Biochemist: The target is an iron-sulfur cluster assembly accessory protein from an unclassified Gloeocapsa: MLKITPSAAQEIKRLQANAEMTDSWVCLNVKLGGCCGLTYNFELVEHGEGETVESEGVKIAIAPEHQAYLKNLKIDYAEDLMGGGFRFDNPRAIATCSCSQSFSVDP

The starting nanobody, numbered sequentially along its chain, is: DVQLQESGGGLVQAGGSLRLSCAASGSLNFNFVLGWWRQAPGKEREFVARITFRRPDKLADSVKGRFTISIDSAENTLALQMNRLKPEDTAVYYCFAVNLREYWGQGTQVTVSS

The two are predicted to dock like this:
Amino acid sequence: MLKITPSAAQEIKRLQANAEMTDSWVCLNVKLGGCCGLTYNFELVEHGEGETVESEGVKIAIAPEHQAYLKNLKIDYAEDLMGGGFRFDNPRAIATCSCSQSFSVDP
Amino acid sequence: DVQLQESGGGLVQAGGSLRLSCAASGSLNFNFVLGWWRQAPGKEREFVARITFRRPDKLADSVKGRFTISIDSAENTLALQMNRLKPEDTAVYYCFAVNLREYWGQGTQVTVSS
Repeated sequence: MLKITPSAAQEIKRLQANAEMTDSWVCLNVKLGGCCGLTYNFELVEHGEGETVESEGVKIAIAPEHQAYLKNLKIDYAEDLMGGGFRFDNPRAIATCSCSQSFSVDP
Repeated sequence: DVQLQESGGGLVQAGGSLRLSCAASGSLNFNFVLGWWRQAPGKEREFVARITFRRPDKLADSVKGRFTISIDSAENTLALQMNRLKPEDTAVYYCFAVNLREYWGQGTQVTVSS
């Protein structure tokens, strides 16, 4: 199942507060694009629809057509030499760009 | 990456109007929450307004009825129309865009004289 770490949850809640959307949902989906062909797409919405999961106090909504790309995805947040960033550990990905925001999968 | 640049700040007398603009170098799309915060000297930052493509917008109680927030997707800009300005509206105004990351402008000074 999709999971987020405590550090990722903390950062999401910080982003929600800075956007004045503290009780919002995270809409997570996949779009064509990026250096590896697919990108994670992340939107704060007032109310989530579709397949839902709650992880670490964060409410997440996933469009059913994207579930295959996001099954068992782990989302982390880490401070590193390039500053802070979300890290996507995706068991479906066969390649990931350096920023982890773009990935590819087996056909 | 998105870079944000505010414009339209300046000095205005109480009761006057200003329109702030926030130009984006990257694509603003459905994924962003867009808005404005402000900070007066010696005070904590204060939420002003936010908007998404999905509406509705939200404005701080202190500016409701006086300020309007809008998106011009054709020009890739966020705007804040400020009417009936008061000296307490004096602050540096920052635009923001938030999705997986947060992006902030450098700020534009608004000074309202009595």

Structural biologist: The structures and binding effects here all come from calculation, not from experiment.

Biochemist: What does the nanobody substitution p.Asn99Arg in CDR3 do?

Structural biologist: Computed binding goes down sharply. Asn99 only grazes target Leu15, and with arginine no reliable complex emerges, so the contacts leave the loss unexplained. The starting design remains our template.

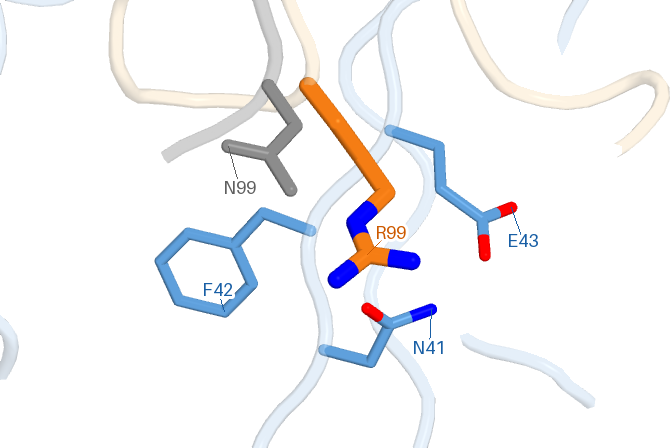
Close-up of p.Asn99Arg by target Asn41, Phe42 and Glu43, with the old side chain gray, the new one orange and target residues blue. These views use one predicted model apiece and draw its polar contacts as dashes; the text goes by what most predictions agree on, which may be fewer bonds.

Biochemist: And p.Lys58Ser, in CDR2?

Structural biologist: It is expected to hurt badly. Lys58 lies against target Glu20 and forms a salt bridge with it. Serine is short and uncharged, which probably explains why the variant finds no settled placement.

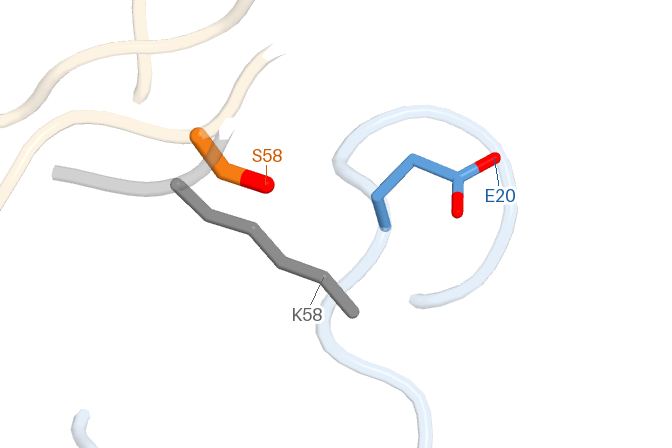
The p.Lys58Ser substitution beside target Glu20.

Biochemist: What about p.Arg50Asn/p.Arg54Asp/p.Lys58Leu/p.Leu100Arg?

Structural biologist: That is computed to be very unfavorable, with no dependable binding mode. In CDR2, Arg50, Arg54 and Lys58 lose the charges that pair with target Glu46, Glu43 and Glu20, respectively. In CDR3, a charge replaces the leucine resting on target Phe42 and Phe86. Any of these could contribute.

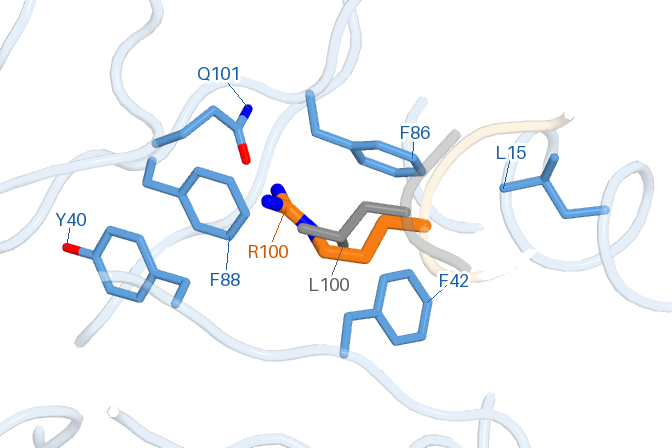
The p.Leu100Arg substitution, overlaid on the template's pose, near target Phe42, Phe86 and Phe88.

Biochemist: How does p.Val98Tyr fare in CDR3?

Structural biologist: Computed binding goes down steeply. Val98 fits against Leu15 and Ala19 on a target helix. The variant cannot be placed with confidence, perhaps because tyrosine is too bulky there.

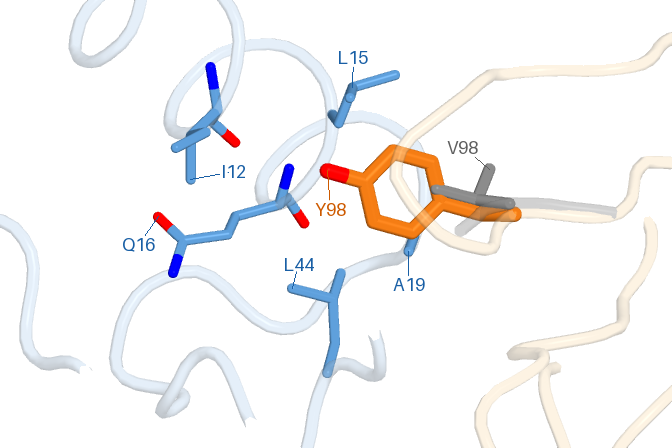
The p.Val98Tyr substitution, overlaid on the template's pose, near target Leu15, Ala19 and Leu44.

Biochemist: And nearby, p.Phe96Tyr?

Structural biologist: It is expected to hurt. Tyrosine keeps phenylalanine's contact with target Ala19 and adds packing and a backbone hydrogen bond at target Asn18. Despite further gains, nanobody Arg54, Lys58 and Val98 lose packing against target Glu43, Glu20 and Ala19, respectively. Accommodating the hydroxyl may shift the whole interface.

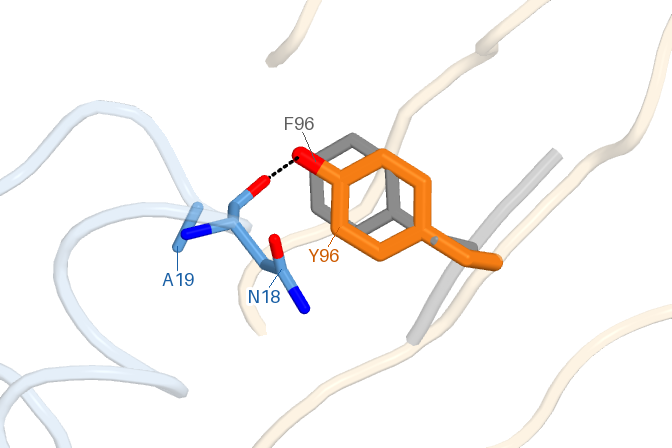
The p.Phe96Tyr substitution beside target Asn18 and Ala19.

Biochemist: What happens with p.Asn99Val/p.Leu100Phe?

Structural biologist: The pair is computed to be strongly unfavorable. Leu100's contact with target Phe42 and Phe86 gives way to an uncertain complex. A rigid ring may fit poorly there, but the valine could equally be responsible.

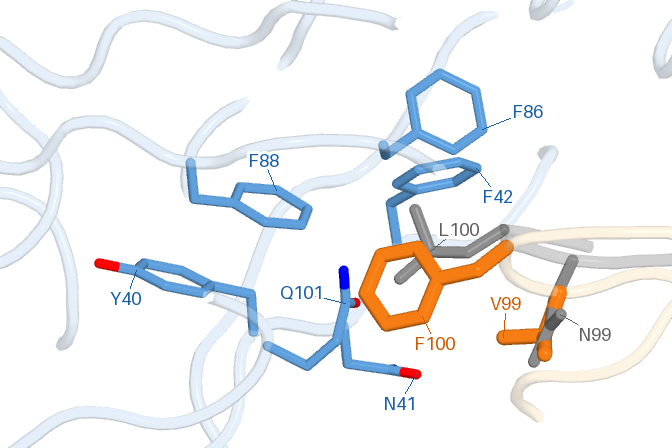
The p.Asn99Val/p.Leu100Phe substitutions near target Asn41, Phe42, Phe86 and Phe88.

Biochemist: And p.Phe30Ile/p.Leu100Val?

Structural biologist: Computed binding goes down a long way, again without a trustworthy structure. Phe30 in CDR1 only brushes target Glu43, while valine shortens the side chain reaching target Phe42 and Phe86. Their effects cannot be separated.

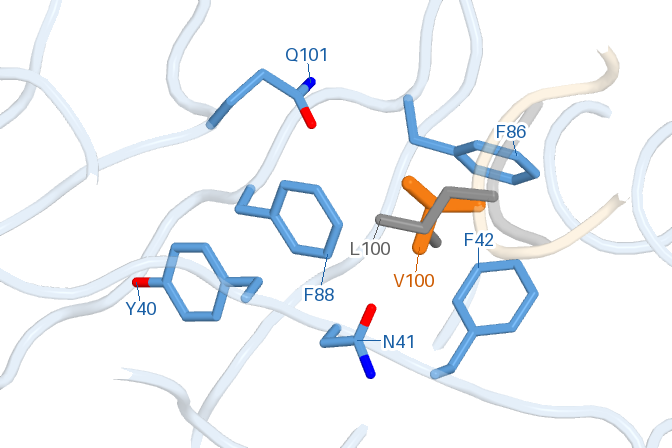
The p.Leu100Val substitution near target Phe42, Phe86 and Phe88.

Biochemist: What does p.Pro56Ile do in CDR2?

Structural biologist: It is expected to help. Proline has no lasting target contact, whereas isoleucine leans on Glu46 in a target loop. Nanobody Asn31 and Thr52 gain packing against target Glu43 and Met21, though Arg50 loses some against target Glu20. The added surface, or a freer backbone, may seat CDR2 better. This becomes the template.

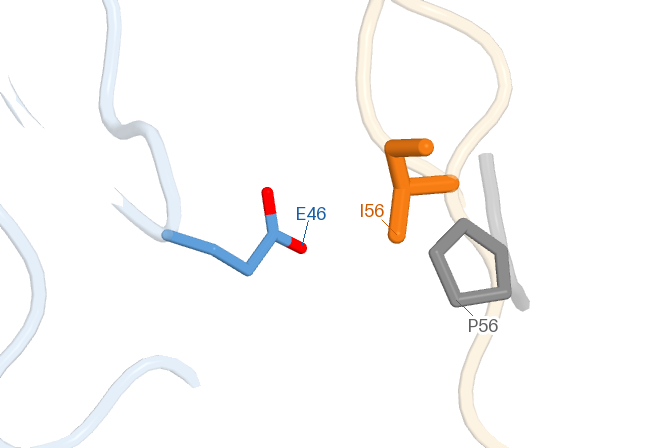
The p.Pro56Ile substitution beside target Glu46.

Biochemist: How about p.Asn29Gln/p.Phe53Met/p.Val98Met/p.Leu100Ile?

Structural biologist: Together they are expected to hurt considerably. Gln29 in CDR1 hardly reaches the target, and Met53 in CDR2 loses a faint touch on target Glu43. Met98 adds target Asn18 to valine's contacts, and Ile100 keeps leucine's aromatic neighbors. However, Ile56 and Lys58 stop packing against target Glu46 and Glu20, suggesting that CDR2 is displaced.

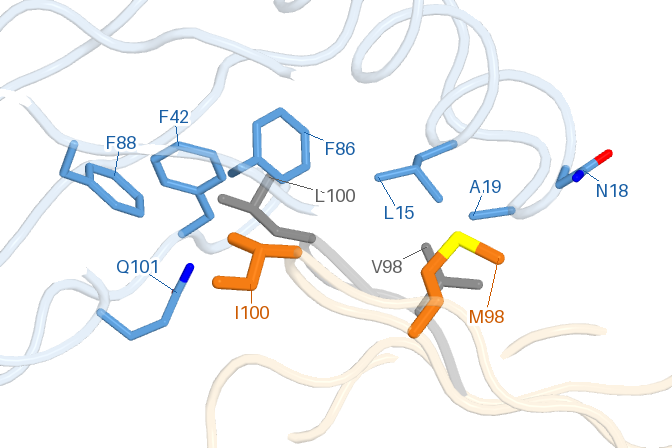
The p.Val98Met/p.Leu100Ile substitutions near target Leu15, Asn18, Ala19, Phe42, Phe86 and Phe88.

Biochemist: And p.Val33Trp/p.Arg54His?

Structural biologist: Computed binding goes down heavily, and no convincing complex forms. Val33 in CDR1 nestles among target Ala19, Met21 and Leu44, where tryptophan may not fit. Histidine also gives up the charge behind Arg54's salt bridge to target Glu43, so the cause is unresolved.

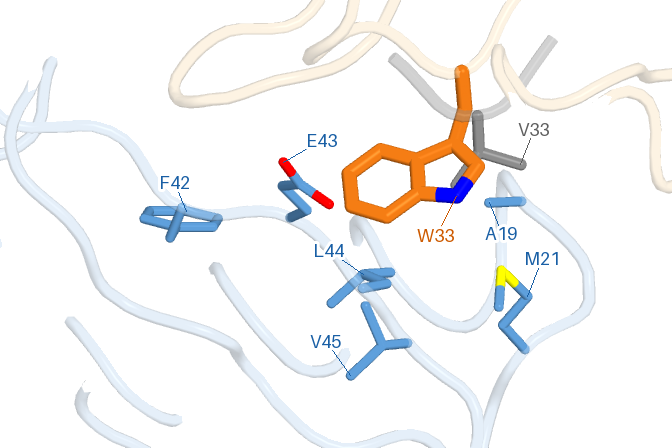
The p.Val33Trp substitution near target Ala19, Met21 and Leu44.

Biochemist: What comes of p.Leu28Ser/p.Leu100Met?

Structural biologist: That is computed to be favorable. Neither residue at CDR1 position 28 holds a target contact. Flexible Met100 keeps leucine's contacts with target Phe42, Phe86 and Phe88, and adds Asn41. Nanobody Asn31 and Thr52 gain hydrogen bonds to target Glu43 and Glu46, while Arg54 loses its salt bridge. Either substitution could drive the gain, and both enter the template.

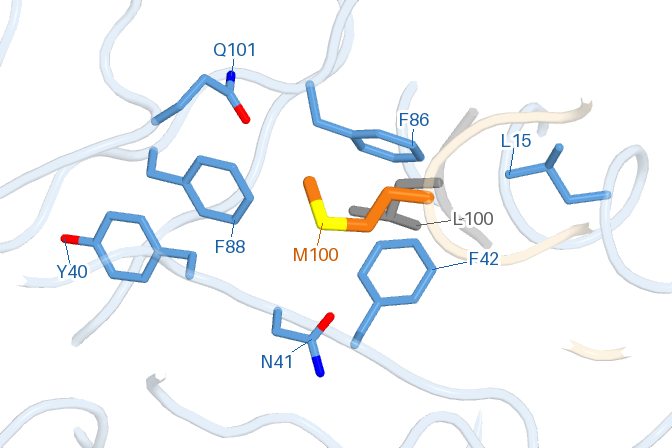
The p.Leu100Met substitution near target Asn41, Phe42, Phe86 and Phe88.

Biochemist: And p.Arg54Ser/p.Asn99Arg?

Structural biologist: Computed binding is essentially unchanged. Position 54 trades packing against target Val45 for a hydrogen bond to Glu46, and Arg99 hydrogen-bonds to target Asn41, which asparagine only skims. Nanobody Phe53, Lys58 and Glu102 lose some packing, perhaps offsetting this. The template stays, but Arg99 is tolerated in this setting.

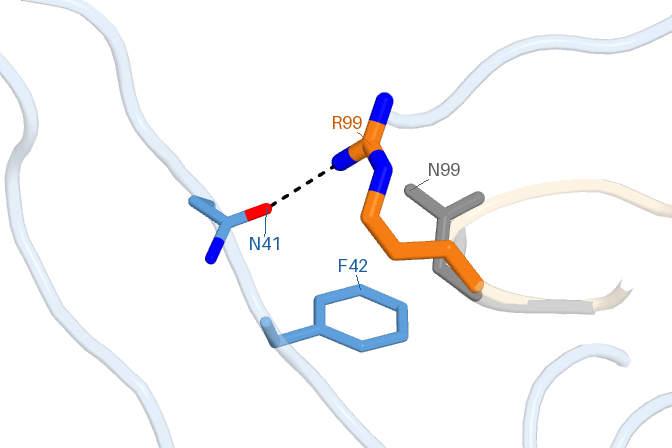
The p.Asn99Arg substitution beside target Asn41 and Phe42.

Biochemist: What about p.Arg50Lys?

Structural biologist: It is expected to hurt severely. Arg50 hydrogen-bonds to the backbone of target Glu20 and lies against Met21. Lysine keeps the charge yet yields no well-defined complex, so arginine's reach and flat, hydrogen-bonding tip probably matter.

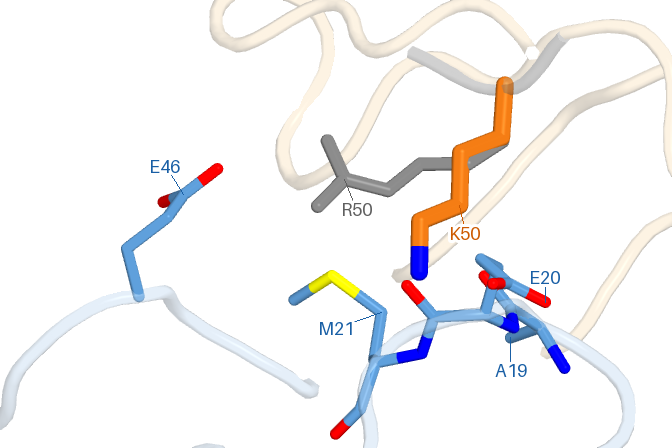
The p.Arg50Lys substitution, overlaid on the template's pose, near target Glu20, Met21 and Glu46.

Biochemist: How does p.Phe32Tyr/p.Glu102Ala turn out?

Structural biologist: It is computed to be about neutral, so the template stands. CDR1 position 32 has no persistent target contact either way. In CDR3, alanine gives up Glu102's salt bridge to target Arg14, hydrogen bond to Asn18 and packing against Leu15. These appear dispensable, unless the tyrosine compensates indirectly.

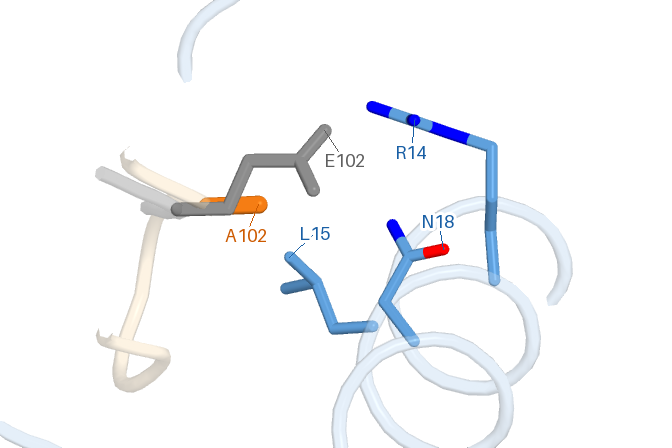
The p.Glu102Ala substitution near target Arg14, Leu15 and Asn18.

Biochemist: And p.Asn29Val/p.Phe53Ile/p.Asn99Arg/p.Glu102Ala?

Structural biologist: Computed binding goes up. Val29 makes no steady contact, Ala102 again sheds glutamate's interactions, and Ile53 keeps phenylalanine's packing against target Glu43 and Val45. Arg99 hydrogen-bonds to target Asn41 and lies along Glu43, on the same strand. Arg54 gains a backbone hydrogen bond to target His47, although Phe30 and Asn31 lose interactions. No single substitution can take the credit, and all join the template.

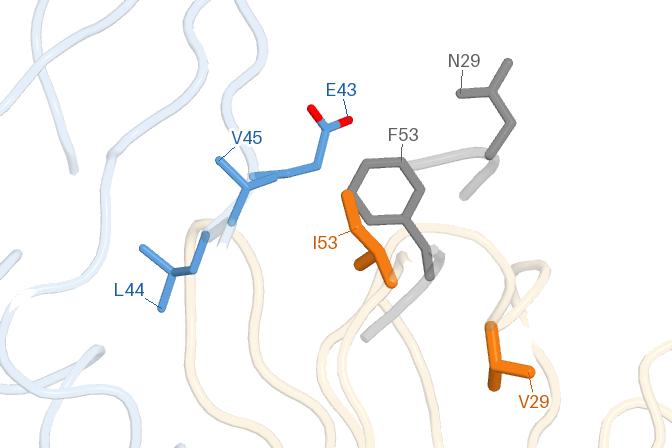
The p.Asn29Val/p.Phe53Ile substitutions with target Glu43, Leu44 and Val45.

Biochemist: What does p.Phe96Arg/p.Arg101Lys do in CDR3?

Structural biologist: It is computed to be highly unfavorable. Arg96 leaves phenylalanine's partner, target Ala19, and hydrogen-bonds to Asn18, while position 101 stays marginal. Framework Trp37 loses its backbone hydrogen bond to target Asn18, and Arg50 and Lys58 lose packing against target Met21 and Glu20. As with tyrosine, a polar group at 96 may disturb its neighbors, though Lys101 could contribute.

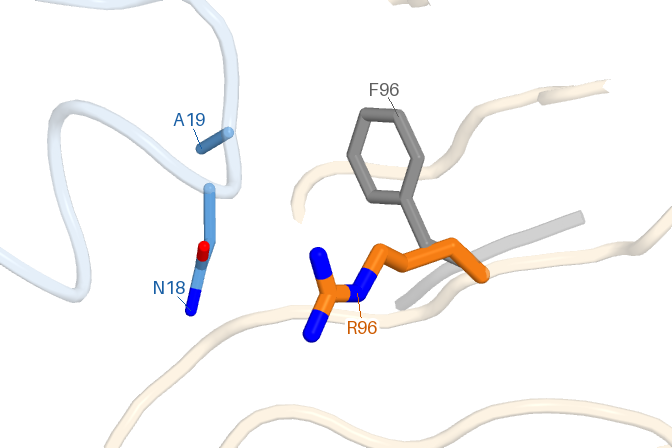
The p.Phe96Arg substitution beside target Asn18 and Ala19.

Biochemist: And p.Met100Asp?

Structural biologist: Computed binding holds roughly level. Aspartate keeps methionine's contact with target Phe42 but loses Asn41 and Phe88, while nanobody Asn31 regains its hydrogen bond to target Glu43. That may compensate, and it suggests position 100 need not be hydrophobic here. The template keeps methionine.

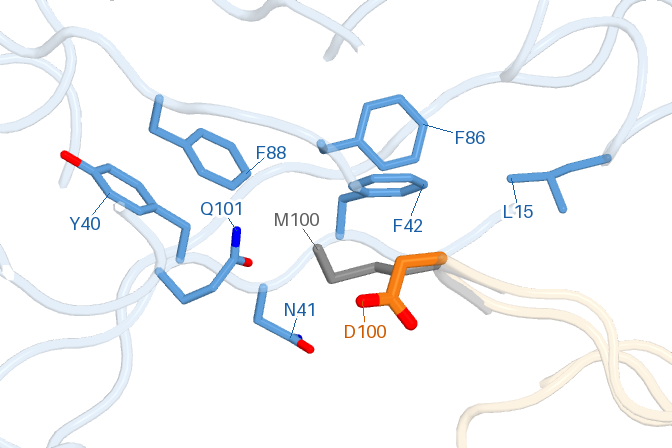
The p.Met100Asp substitution near target Asn41, Phe42, Phe86 and Phe88.

Biochemist: Which design comes out best overall?

Structural biologist: The one carrying p.Leu28Ser/p.Asn29Val/p.Phe53Ile/p.Pro56Ile/p.Asn99Arg/p.Leu100Met/p.Glu102Ala. Its predicted binding is far better than the starting design's, and its interface is modelled with confidence: DVQLQESGGGLVQAGGSLRLSCAASGSSVFNFVLGWWRQAPGKEREFVARITIRRIDKLADSVKGRFTISIDSAENTLALQMNRLKPEDTAVYYCFAVRMRAYWGQGTQVTVSS

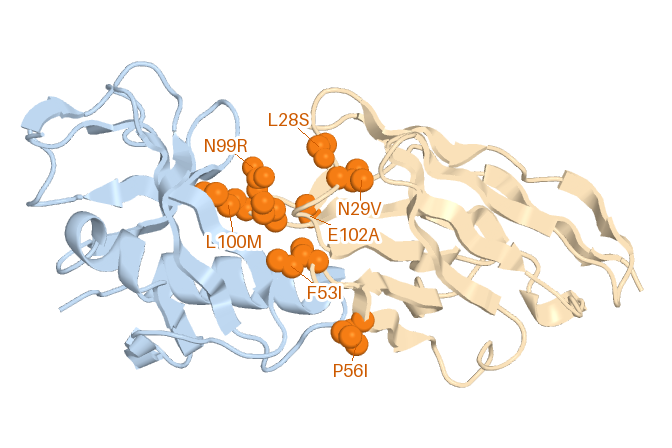
The whole final complex, with the target pale blue, the nanobody pale orange and side chains that differ from the start as orange spheres.

Biochemist: So what does this target want from a binder?

Structural biologist: The predictions favor compact hydrophobic residues, nanobody Val33 and Val98, against the target's Leu15, Ala19 and Met21 patch, with Phe96 alongside and framework Trp37 and Trp104 at target Asn18. Around target Glu20, they favor Arg50 for the backbone hydrogen bond, Lys58 for the salt bridge and framework Phe47 for packing.

Along the target's Asn41 to His47 stretch, the best design uses Ile56 for packing, which helps on its own in the predictions, together with Thr52, Ile53, Arg54 and Arg99. Met100 covers target Phe42 and Phe88, although aspartate does about as well. Arg99 appears to depend on its setting, and Glu102's salt bridge seems optional.

The predictions argue against bulk at nanobody position 98 and possibly 33, polar groups at 96, and shortening the basic side chains at 50 and 58. A new hydrogen bond is no guarantee of a predicted gain when neighboring contacts loosen.